The binder covers a broad surface on an LLM class flavin-dependent oxidoreductase from Actinomycetes, or possibly one domain of it. Two exposed strand edges cross this surface, flanked by loops and by helices bearing hydrophobic side chains. All structures and binding outcomes here are computed rather than measured, and may be mistaken.

Target sequence: MPPREGIERLEETVTILKRMWTEKEFDFEGRYYTLKGNRNEPKPVQPSGPPLLIGGWGNRTLRLVAEHADIWNIPGPPHNQIDYITERSRVLDEHCAAIGRDPSEISRSVQVVISYDTIEATRRQVLELVHAGLDHIVLSLPRGYPQGVAQWLTDEIIKPVRAELPDA

Starting minibinder, 76 residues: SRLKVLLIWDRKKGKFSVTVMPEDGDGVSPDVSPESALEALNSVSDSEEDLERLDSLVSSSASPEDRTVWLFADDD

Predicted structure:
Amino acid sequence: MPPREGIERLEETVTILKRMWTEKEFDFEGRYYTLKGNRNEPKPVQPSGPPLLIGGWGNRTLRLVAEHADIWNIPGPPHNQIDYITERSRVLDEHCAAIGRDPSEISRSVQVVISYDTIEATRRQVLELVHAGLDHIVLSLPRGYPQGVAQWLTDEIIKPVRAELPDA
Amino acid sequence: SRLKVLLIWDRKKGKFSVTVMPEDGDGVSPDVSPESALEALNSVSDSEEDLERLDSLVSSSASPEDRTVWLFADDD
Repeated sequence: MPPREGIERLEETVTILKRMWTEKEFDFEGRYYTLKGNRNEPKPVQPSGPPLLIGGWGNRTLRLVAEHADIWNIPGPPHNQIDYITERSRVLDEHCAAIGRDPSEISRSVQVVISYDTIEATRRQVLELVHAGLDHIVLSLPRGYPQGVAQWLTDEIIKPVRAELPDA
Repeated sequence: SRLKVLLIWDRKKGKFSVTVMPEDGDGVSPDVSPESALEALNSVSDSEEDLERLDSLVSSSASPEDRTVWLFADDD
């Protein structure tokens, strides 16, 4: 799929989803999708629909994030480095300002792949992201789960992150 | 497609959660507490069948309000 087509399809998908969550019936005629008399039941518990996470890092993607998302995720590696996240976050803030949206409405999320062989380095990376102010940290757990992985993640990731959070 | 397991920290909700998602695609993330979901990982092999079972268990345990829709761009 060409990259421009992919972004344009994503924009139509987001528009359709938000209308499906809130409207009883609607028509949609886009470049890629056509819906006639579309209905979607039951409706989400939340009046405006479930939270929407949009993942990506490109300029067009960040515009869609500003317009539609509750959570912005920067996938990685390789784009999940703090300096890059900071620069991309500034671009997102600029898009928010351009449309009058409060940028604090968007949780800032990052993806990290866990390494079971280097858990101390993974713990440090996670804590660094927490201290950089990320609101949402996605830890991908590769297959090959070691014995005791639940206790290991609890002791090496969950507890240390909880201990570093400010009281409030 | 292949499934992956995610451990998620959410500062605004003050909690960790676990979910199962497609590795290469969009999805819906049912967020559950890590205690029961992570214990299930100790008994899961690498097989896709076991991950599908875990996905079903996570999905059936989640409240409707604990779901997030995930869409990923195909960036340049």

The binder's first strand pairs with target residues Ile137 to Leu141, and its fourth with target residues Pro51 to Gly55. Each trial mutates the running best, initially the starting design, and is compared with it.

## Trial 1: Position 71

Asparagine in place of Leu71 makes the design much less likely to bind, by the model. This fourth-strand leucine nestles among target Leu10, Thr13, Leu17 and Leu52. Asparagine loses those contacts and the backbone pairing, and the binder docks differently, probably because a polar amide suits this greasy pocket poorly.

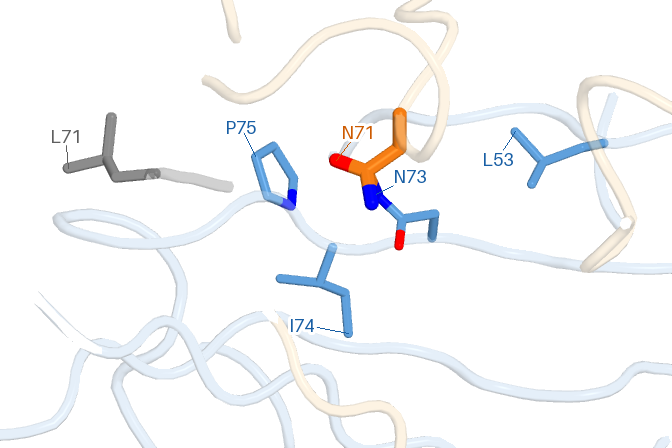
Asparagine (orange) in place of Leu71 (gray), with target Leu53, Asn73, Ile74 and Pro75 (blue) and the old binder superimposed on the new pose. Only one of the repeated predictions is pictured each time, with dashes for its possible hydrogen bonds; the text counts only contacts that most of the models share.

## Trial 2: Position 16

With methionine in place of Phe16, the model finds binding much less likely. The second-strand phenylalanine rests on target Ile158 and Val161, whereas methionine meets target Arg162 and Leu165. The pose shifts, and binder Leu3 replaces Val5 as the backbone partner of target Leu141, suggesting that the first strand slips out of register.

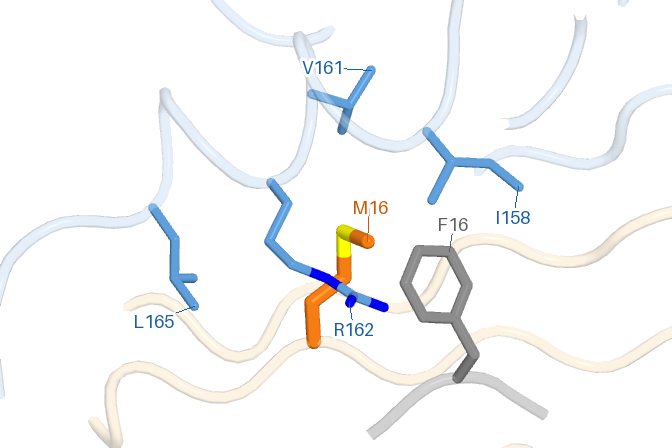
Methionine in place of Phe16, with target Ile158, Val161, Arg162 and Leu165.

## Trial 3: Position 51

Glutamate in place of Leu51, in the second helix, sharply lowers the modelled likelihood of binding. Leucine lies against target Arg143; glutamate, despite its complementary charge, finds no lasting partner, and the first strand slips again. Nonpolar contact with the arginine's long side chain may matter more here than charge.

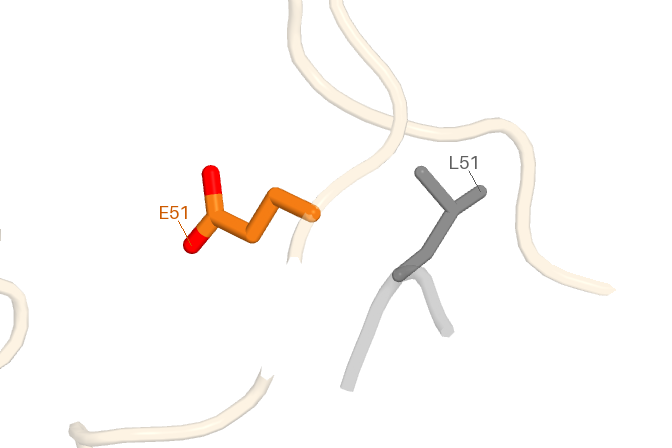
Glutamate in place of Leu51, with no target residue near enough to draw.

## Trial 4: Position 8

Methionine in place of Ile8 leaves the design much less likely to bind, by the model. Isoleucine spans target His136 and Val138, while methionine keeps only His136 and the pairing shifts. A branched side chain with a preference for strands plausibly steadies this segment better.

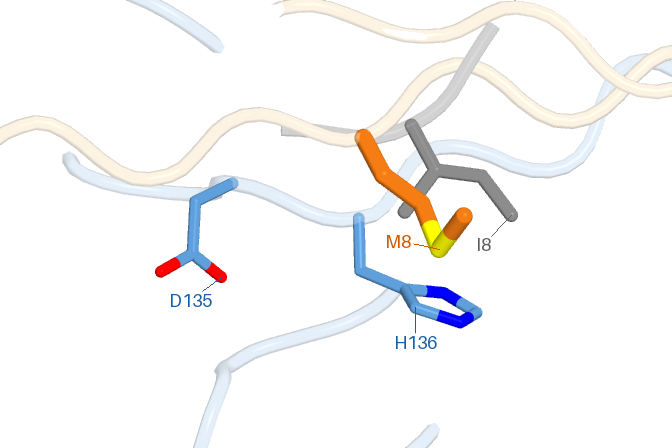
Methionine in place of Ile8, with target Asp135 and His136.

## Trial 5: Positions 5, 7 and 16

Isoleucine in place of Val5, tyrosine in place of Leu7 and proline in place of Phe16 make predicted binding far less likely. The original residues cover target Leu139, Leu141, Ile158 and Val161; the variant cannot be placed reliably. Tyrosine may crowd this patch and proline may disrupt its strand, but their effects cannot be separated.

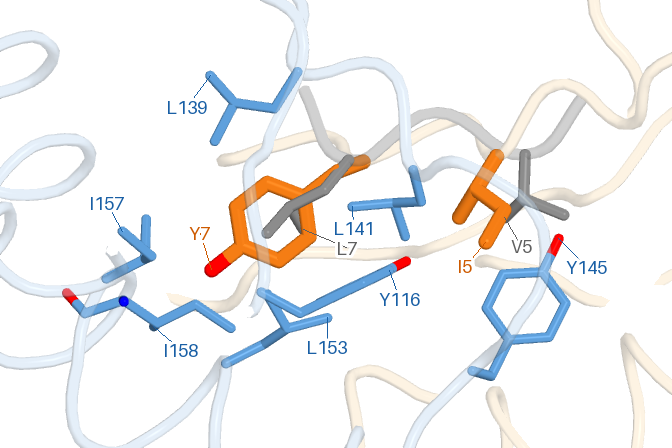
Tyrosine in place of Leu7 and isoleucine in place of Val5, superimposed on the earlier pose near target Leu139, Leu141 and Ile158.

## Trial 6: Position 69

Given aspartate in place of Val69, the model rates binding much less likely. Valine sits against target Trp21, Pro50 and Leu52 while pairing with the target backbone. The variant has no dependable pose, consistent with the cost of burying a charge among nonpolar groups.

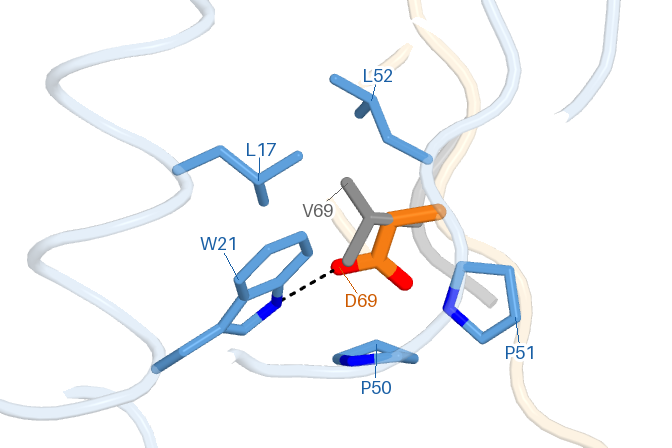
Aspartate in place of Val69, with target Trp21, Pro50 and Leu52.

## Trial 7: Position 16

Leucine in place of Phe16 gives a design far less likely to bind, by the model. Leucine trades target Ile158 and Val161 for Arg162, and the first strand changes register. As with methionine, hydrophobicity alone seems insufficient to preserve the arrangement.

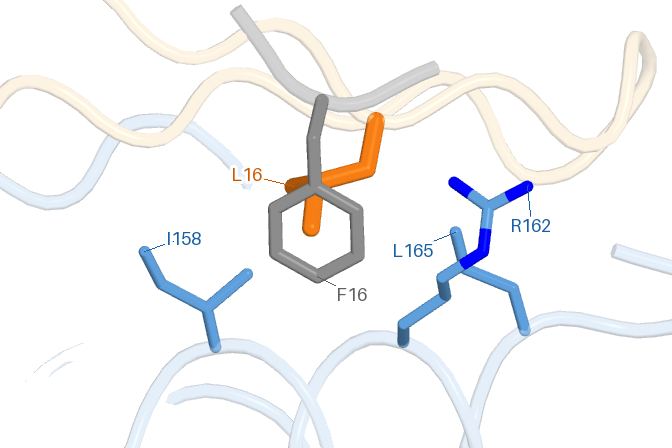
Leucine in place of Phe16, with target Ile158, Arg162 and Leu165.

## Trial 8: Positions 16, 44 and 46

Threonine in place of Phe16, alanine in place of Val44 and serine in place of Asp46 make binding more likely, by the model, and all are carried forward. Threonine only grazes target Ile158, and alanine loosens the contact with target Tyr145. Serine keeps the loop's hydrogen bonds to target Arg143 and Gly144 and also settles against that arginine. Binder Trp9 meanwhile gains target Ile158 and Arg162. Position 16 apparently need not be aromatic in this setting, though this trial cannot credit any single mutation.

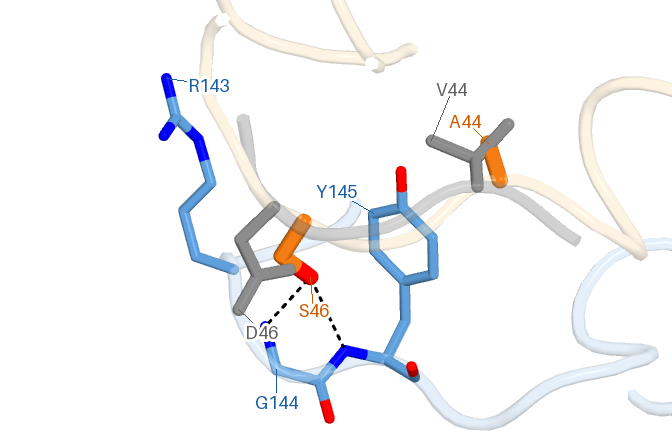
Serine in place of Asp46 and alanine in place of Val44, with target Arg143, Gly144 and Tyr145.

## Trial 9: Position 50

With alanine in place of Asp50, predicted binding is less likely than for the new running best. The second-helix aspartate has no stable target partner, while alanine reaches target Tyr145. Losses elsewhere, including binder Ile8 against target Val138, may outweigh that gain.

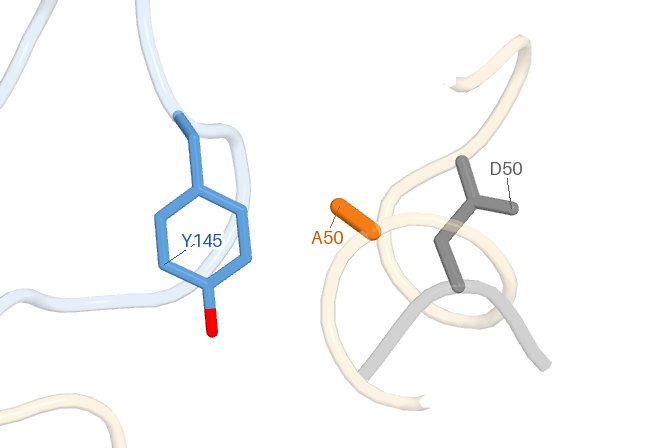
Alanine in place of Asp50, with target Tyr145.

## Trial 10: Positions 6, 42 and 51

Lysine in place of Leu6, methionine in place of Asn42 and isoleucine in place of Leu51 render the design much less likely to bind, by the model. Lysine exchanges contact with target Ser140 for a hydrogen bond to target Gln111, and isoleucine retains leucine's partners. Methionine touches target Gln147 but cannot reproduce asparagine's hydrogen bonds to the target backbone from Val149 to Gln151, a plausible but unisolated cause.

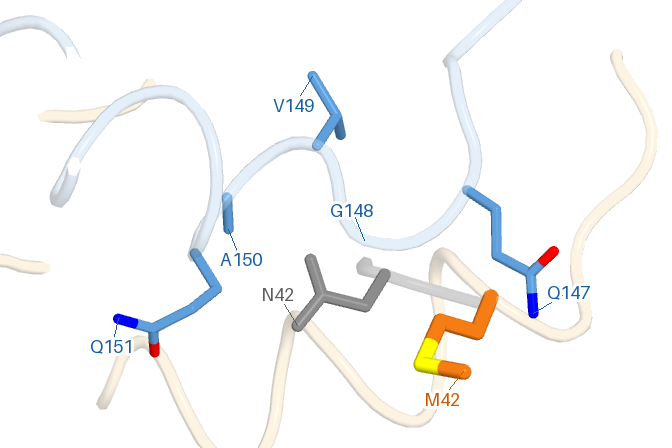
Methionine in place of Asn42, with target Gln147 to Gln151.

## Trial 11: Positions 5, 6 and 44

For isoleucine in place of Val5 and glutamate in place of both Leu6 and Ala44, the model makes binding far less likely. Isoleucine adds target Tyr145, binder Glu6 hydrogen-bonds to target Ser140, and binder Glu44 merely brushes target Arg143. These contacts do not explain the decline, although a charge beside target Val138 could be costly.

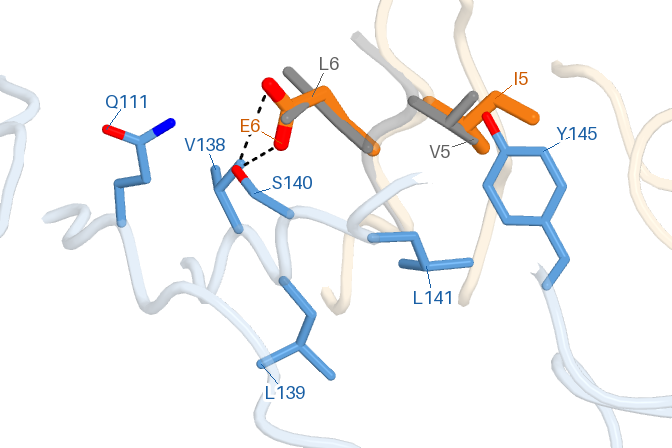
Glutamate in place of Leu6 and isoleucine in place of Val5, with target Val138, Ser140, Leu141 and Tyr145.

## Trial 12: Positions 11, 48 and 75

Histidine in place of Arg11 and leucine in place of both Glu48 and Asp75 greatly reduce the predicted likelihood of binding. In the running best, the arginine lies along target Asp135, the glutamate forms a salt bridge with target Arg143, and the aspartate hydrogen-bonds to target Trp57, Gly58 and Thr61. No trustworthy pose emerges, perhaps because several polar anchors change together.

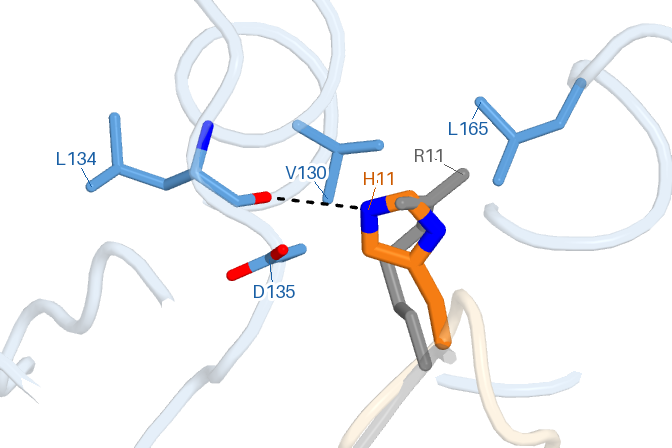
Histidine in place of Arg11, with target Val130, Leu134 and Asp135.

## Trial 13: Positions 41, 48 and 73

With phenylalanine in place of Leu41, lysine in place of Glu48 and glycine in place of Ala73, the design is less likely to bind, by the model. Phenylalanine largely abandons leucine's seat on target Leu141, Tyr145, Val149 and Ala150. Lysine forfeits the salt bridge to target Arg143, and glycine lacks the methyl that meets target Thr61. Any of these could contribute.

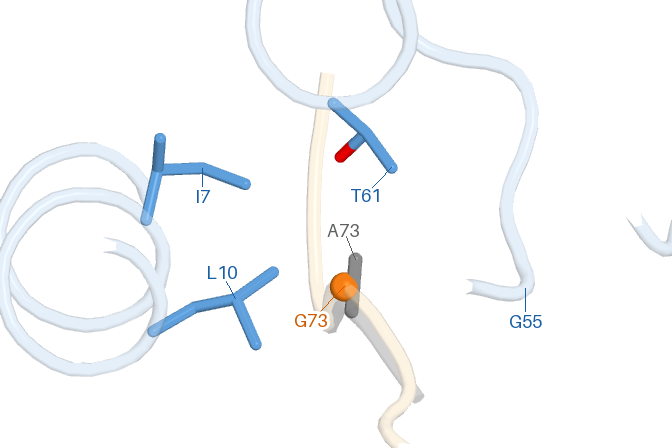
Glycine in place of Ala73, with target Ile7, Leu10, Gly55 and Thr61.

## Trial 14: Positions 41, 43 and 75

Asparagine in place of Leu41, aspartate in place of Ser43 and glutamate in place of Asp75 make modelled binding less likely. Glutamate preserves the hydrogen bonds at position 75, but the mutated first-helix residues disengage and the pose shifts. Since serine scarcely touches the target, losing leucine's hydrophobic contacts is the likelier cause.

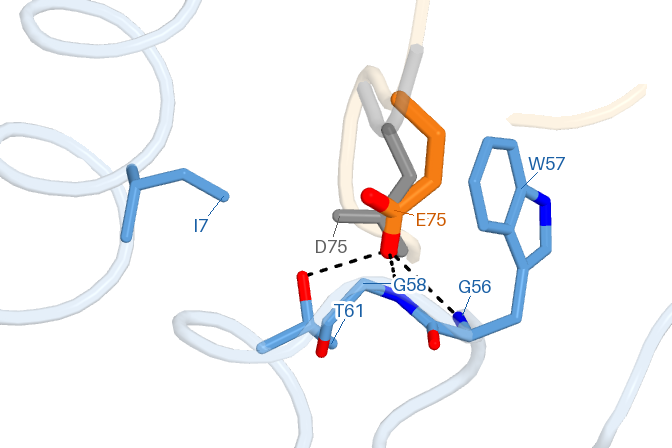
Glutamate in place of Asp75, with target Gly56, Trp57, Gly58 and Thr61.

## Trial 15: Position 31

Glutamate in place of Asp31 makes the design more likely to bind, by the model, and is carried forward. Local contacts do not explain this: the loop aspartate skims target Pro51, and glutamate has no persistent partner. The effect may be indirect, as binder Leu7 gains target Ala150 and Ile158, though other contacts are lost.

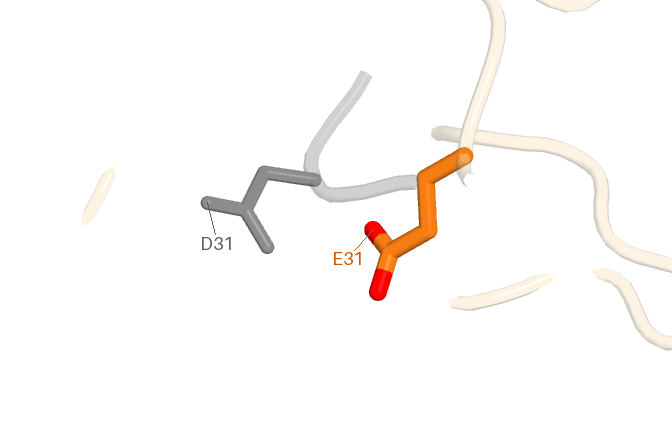
Glutamate in place of Asp31, with no target residue near enough to draw.

## Trial 16: Position 46

With aspartate in place of Ser46, the model judges binding much less likely. Aspartate keeps the contacts with target Arg143 and adds a hydrogen bond to target Gly144, while binder Leu7 loses target Ala150. This reversion supports a contribution from serine in trial 8, although the contacts offer no clear reason.

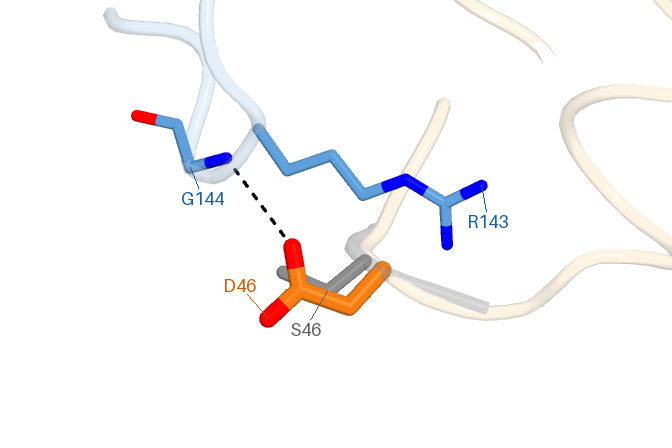
Aspartate in place of Ser46, with target Arg143 and Gly144.

## The resulting design

The overall best comes from trial 15 and carries Thr16, Glu31, Ala44 and Ser46. By the model, it is much more likely to bind than the starting design, and its interface is confidently predicted.

Final sequence: SRLKVLLIWDRKKGKTSVTVMPEDGDGVSPEVSPESALEALNSASSSEEDLERLDSLVSSSASPEDRTVWLFADDD

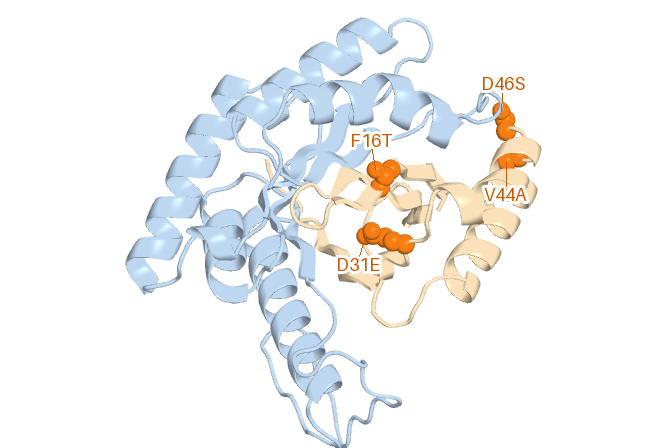
The final complex, with the target pale blue, the binder pale orange and side chains that differ from the start as orange spheres.

The predictions favor a binder that pairs with both target strand edges and covers the adjoining surface with nonpolar side chains: binder Val5, Leu6, Leu7, Ile8 and Trp9 at one edge, and Val69 and Leu71 at the other. Single mutations give the clearest support for Ile8, Val69 and Leu71, and for binder Ser46 and a nonpolar Leu51 against target Arg143. Glutamate is preferred to aspartate at binder position 31, for unclear reasons. Combined mutations suggest, less firmly, keeping binder Leu41 for hydrophobic contact, Asn42 and Asp75 for hydrogen bonds to the target backbone, and Glu48 for its salt bridge.

The predictions disfavor polar or charged side chains in the fourth strand's pockets, acidic residues at binder positions 46 and 51, and hydrophobic swaps that disturb the first strand's register, such as methionine at position 8 and methionine or leucine at position 16.